Scientist: One lysine stands out at this site, on a helix face it shares with glutamates. The target is a phage-related protein from Bacillota, possibly a single domain, and the binder is a nanobody, numbered sequentially along its chain.

Target: MNVLERLKVELSHKDYFTDDEYTMYLTENSLNATDIYDKATMQRNLLLTVIDILGALSNDVDMMRKVEDTTANMSISECAKYLEQRIERIKDKIATLPDPDDTGEDSNVFMLFTSDR

Starting nanobody: QVQLVESGGGLVRTGGSLRLSCAASGSIDSNNNMKWYRQAPGLQREWIATIKANGNTYYASSVEGRFTGSRENEETVYLYLNNLEPEDTAVYYCEVFVKSRKRFYWGQGTQVTVSS

Folding the sequences together gives this model.
Amino acid sequence: MNVLERLKVELSHKDYFTDDEYTMYLTENSLNATDIYDKATMQRNLLLTVIDILGALSNDVDMMRKVEDTTANMSISECAKYLEQRIERIKDKIATLPDPDDTGEDSNVFMLFTSDR
Amino acid sequence: QVQLVESGGGLVRTGGSLRLSCAASGSIDSNNNMKWYRQAPGLQREWIATIKANGNTYYASSVEGRFTGSRENEETVYLYLNNLEPEDTAVYYCEVFVKSRKRFYWGQGTQVTVSS
């Protein structure tokens, strides 16, 4: 499974953006859409990409409409809150993952009081 | 090194108002989202507001209509707390994600205390 296909799995196969737009978000997070997905080295950056995408959905009423369609009967405001809660759960998951770019020198730049270490 | 500093907290009576500030120092992204959280003793932290780079702002239901977020620049945001209630008593924190570091940063927080 390549990185782009894996990203779509994380997004429950919703058509929020085009493949070119997804590729842009992946590239911004140091991922190449056509590479074979390797969970051990890529999962942190993939989840950061999901956070960027969910954040982008909350920037535009038309994009929020796509979220509303998948969460039936939610208002735009409720969809924004849903997206924020979903982002918070992803952040909690990221906090449990090793950071391959972390050499241990900046261990205190994380959230110091409310995140699992 | 990125550092966030919250300020503007204090003691206020029910129905009162405060303005909180969050100032980032160090290299942060120009296209960032800053978020406000609060944590009361014995409770989990609560997301309360997101201030997007484009100025769009979203609120938790518990504060919507009473709190207003605004952005001064890429490094500084405010949270206006109006019609405060004793249940709003908490330490208030801001957070930013820094893409170049791939990390979330938090400040030390500012205490807000609302007396009845």

Colleague: That is the target's K91, near its E84 and E88. Every structure and outcome here is computed, and none is measured. Each mutant is built on the best design so far, the incumbent, and compared with it.

Scientist: What does Y58→F do in the binder's CDR2?

Colleague: It is predicted to improve binding and becomes the incumbent. The tyrosine hydrogen-bonds to the backbone of target S58 and rests against target A80. Phenylalanine keeps only the A80 contact, so the hydroxyl seems dispensable, though the contacts don't explain the gain.

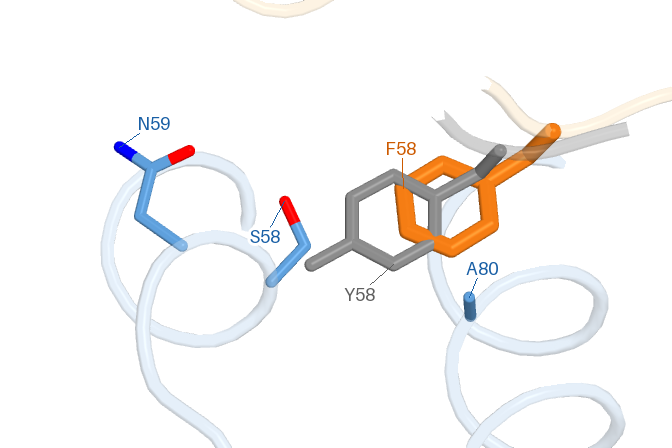
Y58→F near target S58, N59 and A80, with the old side chain gray, the new one orange and target residues blue. The close-ups each come from a single predicted structure, whose polar contacts are dashed; the description keeps to bonds found in a majority of the models.

Scientist: And K52→Q, in the same loop?

Colleague: The predicted effect is strongly negative. The lysine donates hydrogen bonds to target S58, N59 and the G55 backbone, and the mutant has no reliable pose. A shorter, neutral amide apparently cannot serve that polar cluster alone.

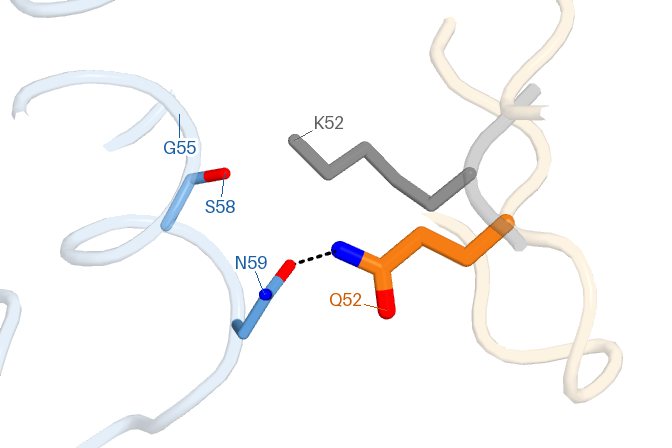
K52→Q near target G55, S58 and N59.

Scientist: How about F58→L with R103→S in CDR3?

Colleague: The modelled interface deteriorates. Leucine touches target A80 and E84, but serine gives up the arginine's salt bridge to target D99 and its contact with D102. The pose shifts, and binder K102 leaves target L48. The lost charge is a plausible cause, though neither substitution is isolated.

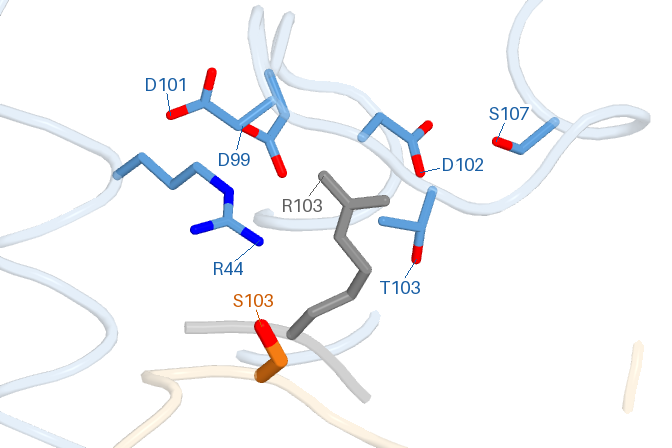
R103→S near target R44, D99 and D102.

Scientist: What about K102→S, also in CDR3?

Colleague: It is predicted to impair binding severely. The lysine lies along target N29, N45 and L48 and hydrogen-bonds to S30, with a backbone hydrogen bond to R44. Serine is probably too short to span that surface, and no dependable pose emerges.

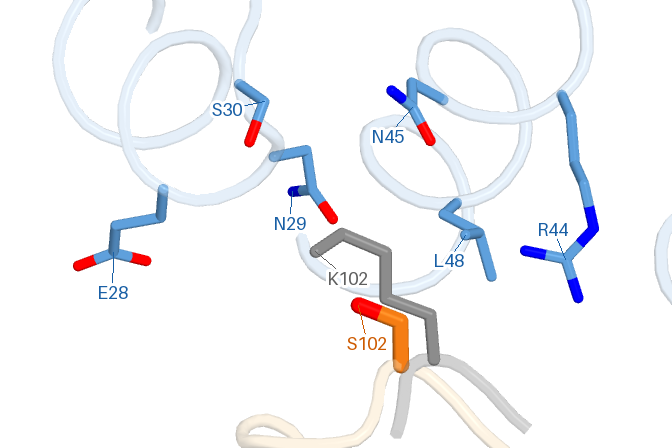
K102→S near target N29, S30, R44, N45 and L48.

Scientist: Suppose CDR3 takes R103→K, F104→I and Y105→P together.

Colleague: That is predicted to be very damaging, and the placement becomes uncertain. In the incumbent, R103 pairs with target D99, F104 sits against target L48 and K91, and Y105 has no consistent partner. Losing the ring or constraining the backbone with proline could each contribute.

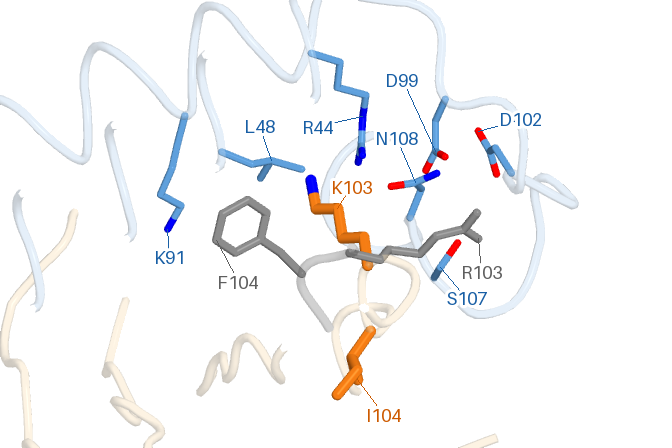
R103→K and F104→I, overlaid on the earlier pose, near target L48, K91, D99 and D102.

Scientist: What happens with T50→F in CDR2?

Colleague: The modelled interface deteriorates sharply. Threonine touches target E84 and hydrogen-bonds to it. A rigid, nonpolar ring offers that carboxylate no donor, which may be why the mutant finds no convincing pose.

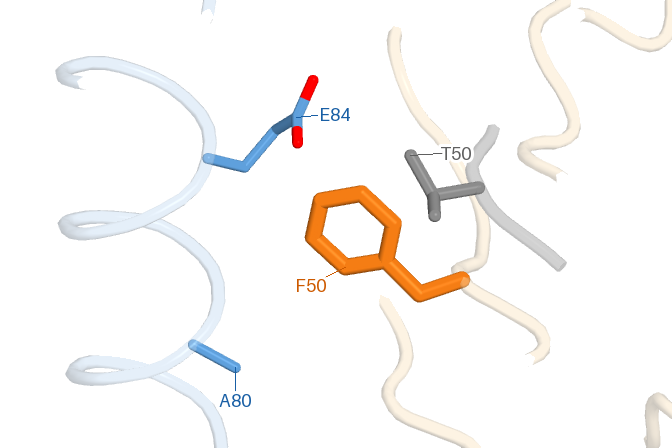
T50→F near target A80 and E84.

Scientist: And asparagine at binder position 52, K52→N?

Colleague: The predicted effect is negative. Asparagine hydrogen-bonds to the backbone of target S58 and touches N59, but loses the lysine's bonds to G55 and N59. It appears to be only a partial replacement.

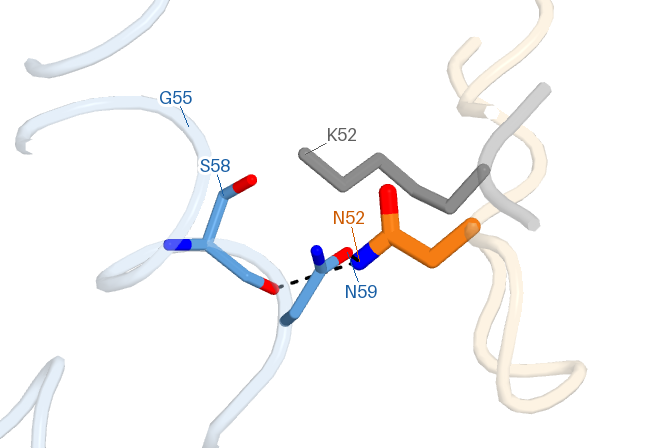
K52→N near target G55, S58 and N59.

Scientist: How does Y59→K in CDR2 fare with E95→L in CDR3?

Colleague: Together they are predicted to impair binding greatly, leaving no reliable pose. The tyrosine only grazes target K81, while the glutamate forms a salt bridge with target K91. Leucine cannot make that bridge, and the new lysine might repel K81, so either could be responsible.

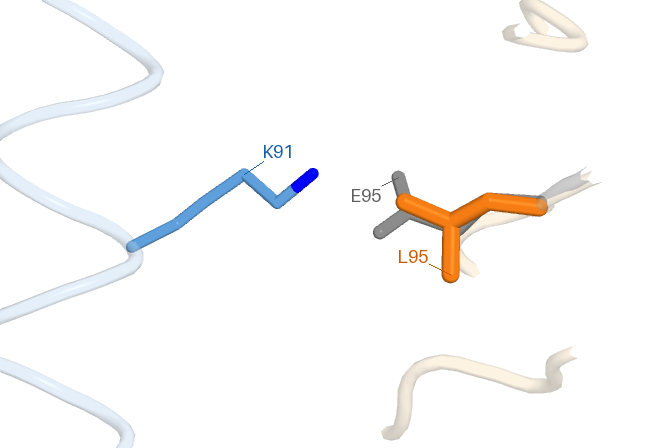
E95→L, overlaid on the earlier pose, near target K91.

Scientist: What about reversing a CDR1 charge with K35→E?

Colleague: It is predicted to be highly damaging. The lysine bridges to target E84 and E88, despite lying near the like-charged K91. Glutamate would face those acids instead, and repulsion probably explains why the pose becomes uncertain.

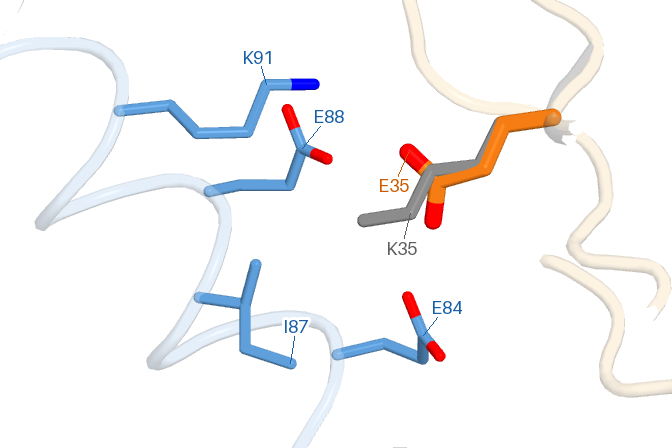
K35→E, overlaid on the earlier pose, near target E84, E88 and K91.

Scientist: And K52→A, K102→A and R103→A at once?

Colleague: The predicted effect is heavily negative, with no trustworthy pose. Methyl groups cannot reach the target's G55, S58 and N59 cluster, its N29 and L48 surface, or its D99. Each substitution's share is unknown.

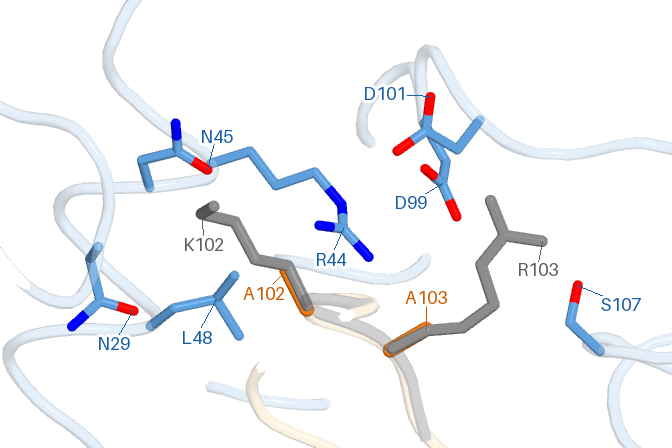
K102→A and R103→A, overlaid on the earlier pose, near target N29, R44, N45, L48 and D99.

Scientist: What follows from R103→T with Y105→F?

Colleague: The modelled interface deteriorates badly, and the nanobody has no clear placement. Threonine cannot keep the salt bridge to target D99, whereas Y105 has no lasting contact to lose. That points toward the arginine, without proving it.

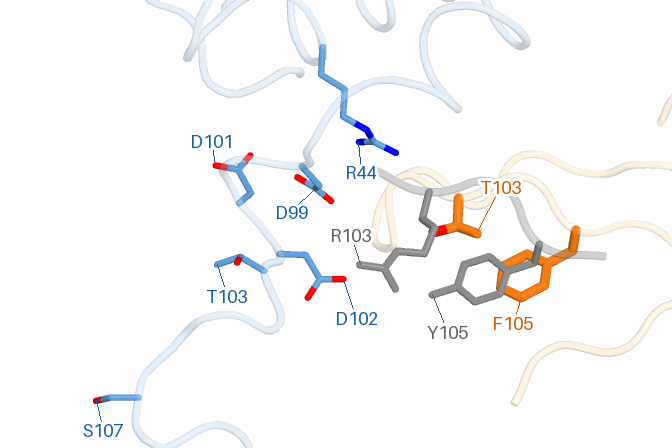
R103→T and Y105→F, with target R44, D99 and D102.

Scientist: How about a hydrophobic residue in CDR2, K52→L?

Colleague: It is predicted to impair binding substantially. Leucine still touches target S58, but all the lysine's hydrogen bonds go. Binder R103 gains a salt bridge to target D106, while binder R45 loses one to target D92. Packing alone seems a poor match for this polar cluster.

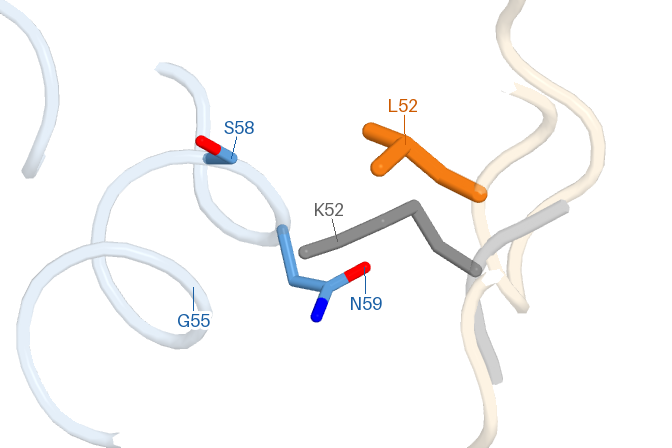
K52→L near target G55, S58 and N59.

Scientist: And Y59→R, K102→R and F104→E together?

Colleague: They are predicted to be severely damaging, and no pose is dependable. One arginine could repel target K81, the other may fit poorly along target N29 and N45, and glutamate replaces a ring lying against target L48 and K91. These causes cannot be separated.

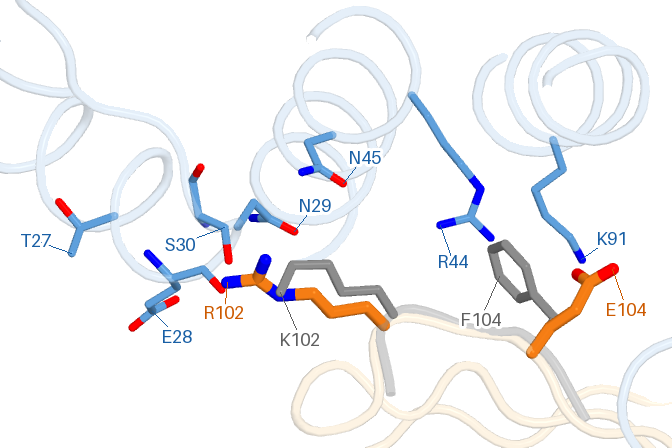
K102→R and F104→E, overlaid on the earlier pose, near target N29, S30, N45 and K91.

Scientist: What does F58→K do?

Colleague: The predicted effect is strongly negative. The binder trades a ring against target A80 for a charge, and its pose becomes unreliable. That small nonpolar spot, next to target K81, probably suits an uncharged side chain.

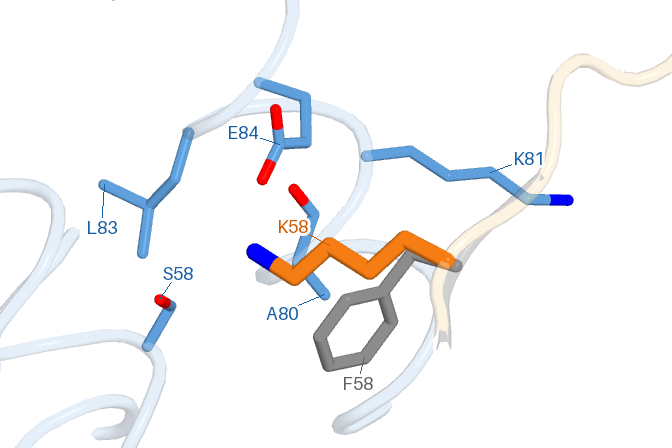
F58→K, overlaid on the earlier pose, near target A80, K81 and E84.

Scientist: And the CDR3 charge reversal E95→R?

Colleague: The modelled interface deteriorates drastically, with no credible pose. The salt bridge to target K91 gives way to a meeting of positive charges, which nearby target E88 apparently cannot offset.

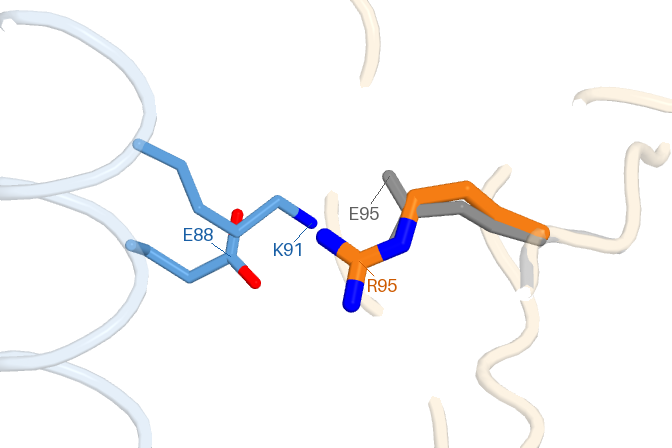
E95→R, overlaid on the earlier pose, near target E88 and K91.

Scientist: What about T50→K, K52→Q and F58→L, all in CDR2?

Colleague: This mutant is predicted to be advantageous and becomes the incumbent. Binder K50 forms a salt bridge with target E84 and hydrogen-bonds to target S58 and N59. Binder Q52 rests on N59, and L58 touches target A80 and E84. The new lysine seems to inherit the old one's role, which would explain why K52→Q is predicted to be damaging alone yet tolerated here. Still, the gain belongs to the combination.

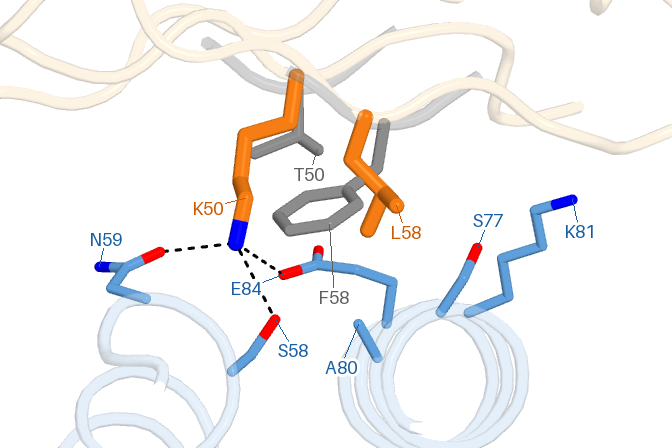
T50→K and F58→L near target S58, N59, A80 and E84.

Scientist: From there, how do L58→N, R103→K and Y105→I fare?

Colleague: They are predicted to impair binding severely, leaving the pose unresolved. In this incumbent, L58 lies against target A80 and E84, R103 bridges to target D99, D102 and D106, and Y105 hydrogen-bonds to D106. The mutant makes the leucine position polar, narrows the arginine's bonding options and removes the hydroxyl, any of which might matter.

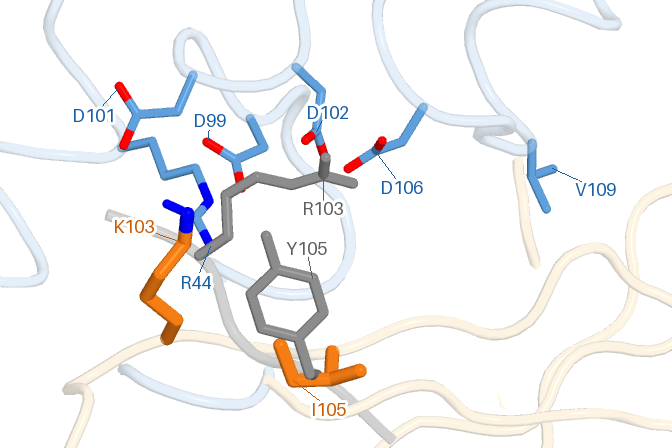
R103→K and Y105→I near target D99, D102 and D106.

Scientist: And N33→T in CDR1 with F97→Y in CDR3?

Colleague: The modelled interface improves, so both are kept. The asparagine only brushes target N59, and threonine has no regular partner. Tyrosine preserves the ring's contact with target L48. Elsewhere, binder K99 gains salt bridges to target E28 and D52. These may supply the benefit, but the contacts don't show which substitution brings them about.

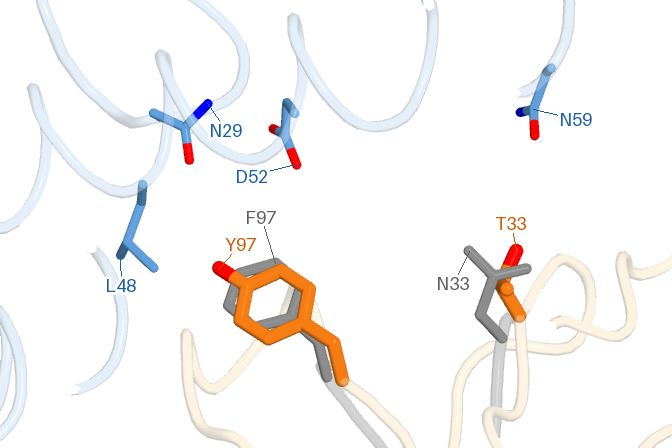
F97→Y and N33→T near target N29, L48, D52 and N59.

Scientist: Which design comes out best overall?

Colleague: That one, carrying N33→T, T50→K, K52→Q, Y58→L and F97→Y. It is predicted to bind far better than the start, with a confidently modelled interface.

Final nanobody: QVQLVESGGGLVRTGGSLRLSCAASGSIDSNNTMKWYRQAPGLQREWIAKIQANGNTLYASSVEGRFTGSRENEETVYLYLNNLEPEDTAVYYCEVYVKSRKRFYWGQGTQVTVSS

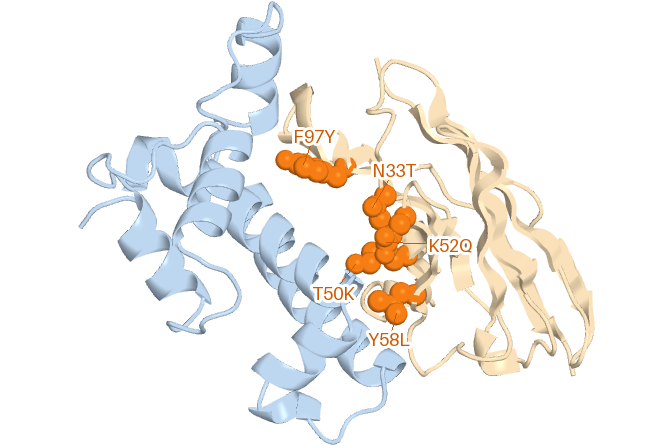
The whole final complex, with the target pale blue, the binder pale orange and side chains that differ from the start as orange spheres.

Scientist: So what does this target want from a binder?

Colleague: The predictions favor matched charges along its helix, with binder K35 facing target E84 and binder E95 facing target K91. They favor a CDR2 lysine reaching target G55, S58 and N59, from position 52 or, in the best design, from position 50, where it also meets E84. Binder position 58 suits phenylalanine or leucine against target A80.

In CDR3, the best design has rings at 97 and 104 against target L48, K99 toward target E28 and D52, and the long K102 across target N29, N45 and L48. Its R103 pairs with target D99 and D102, although that arginine is never changed alone. Framework residues Y37 and W47, never varied, also meet the helix.

The predictions argue against reversing the charges at binder positions 35 and 95, phenylalanine at 50, lysine at 58, shortening K102, or removing K52 without another lysine to take its place.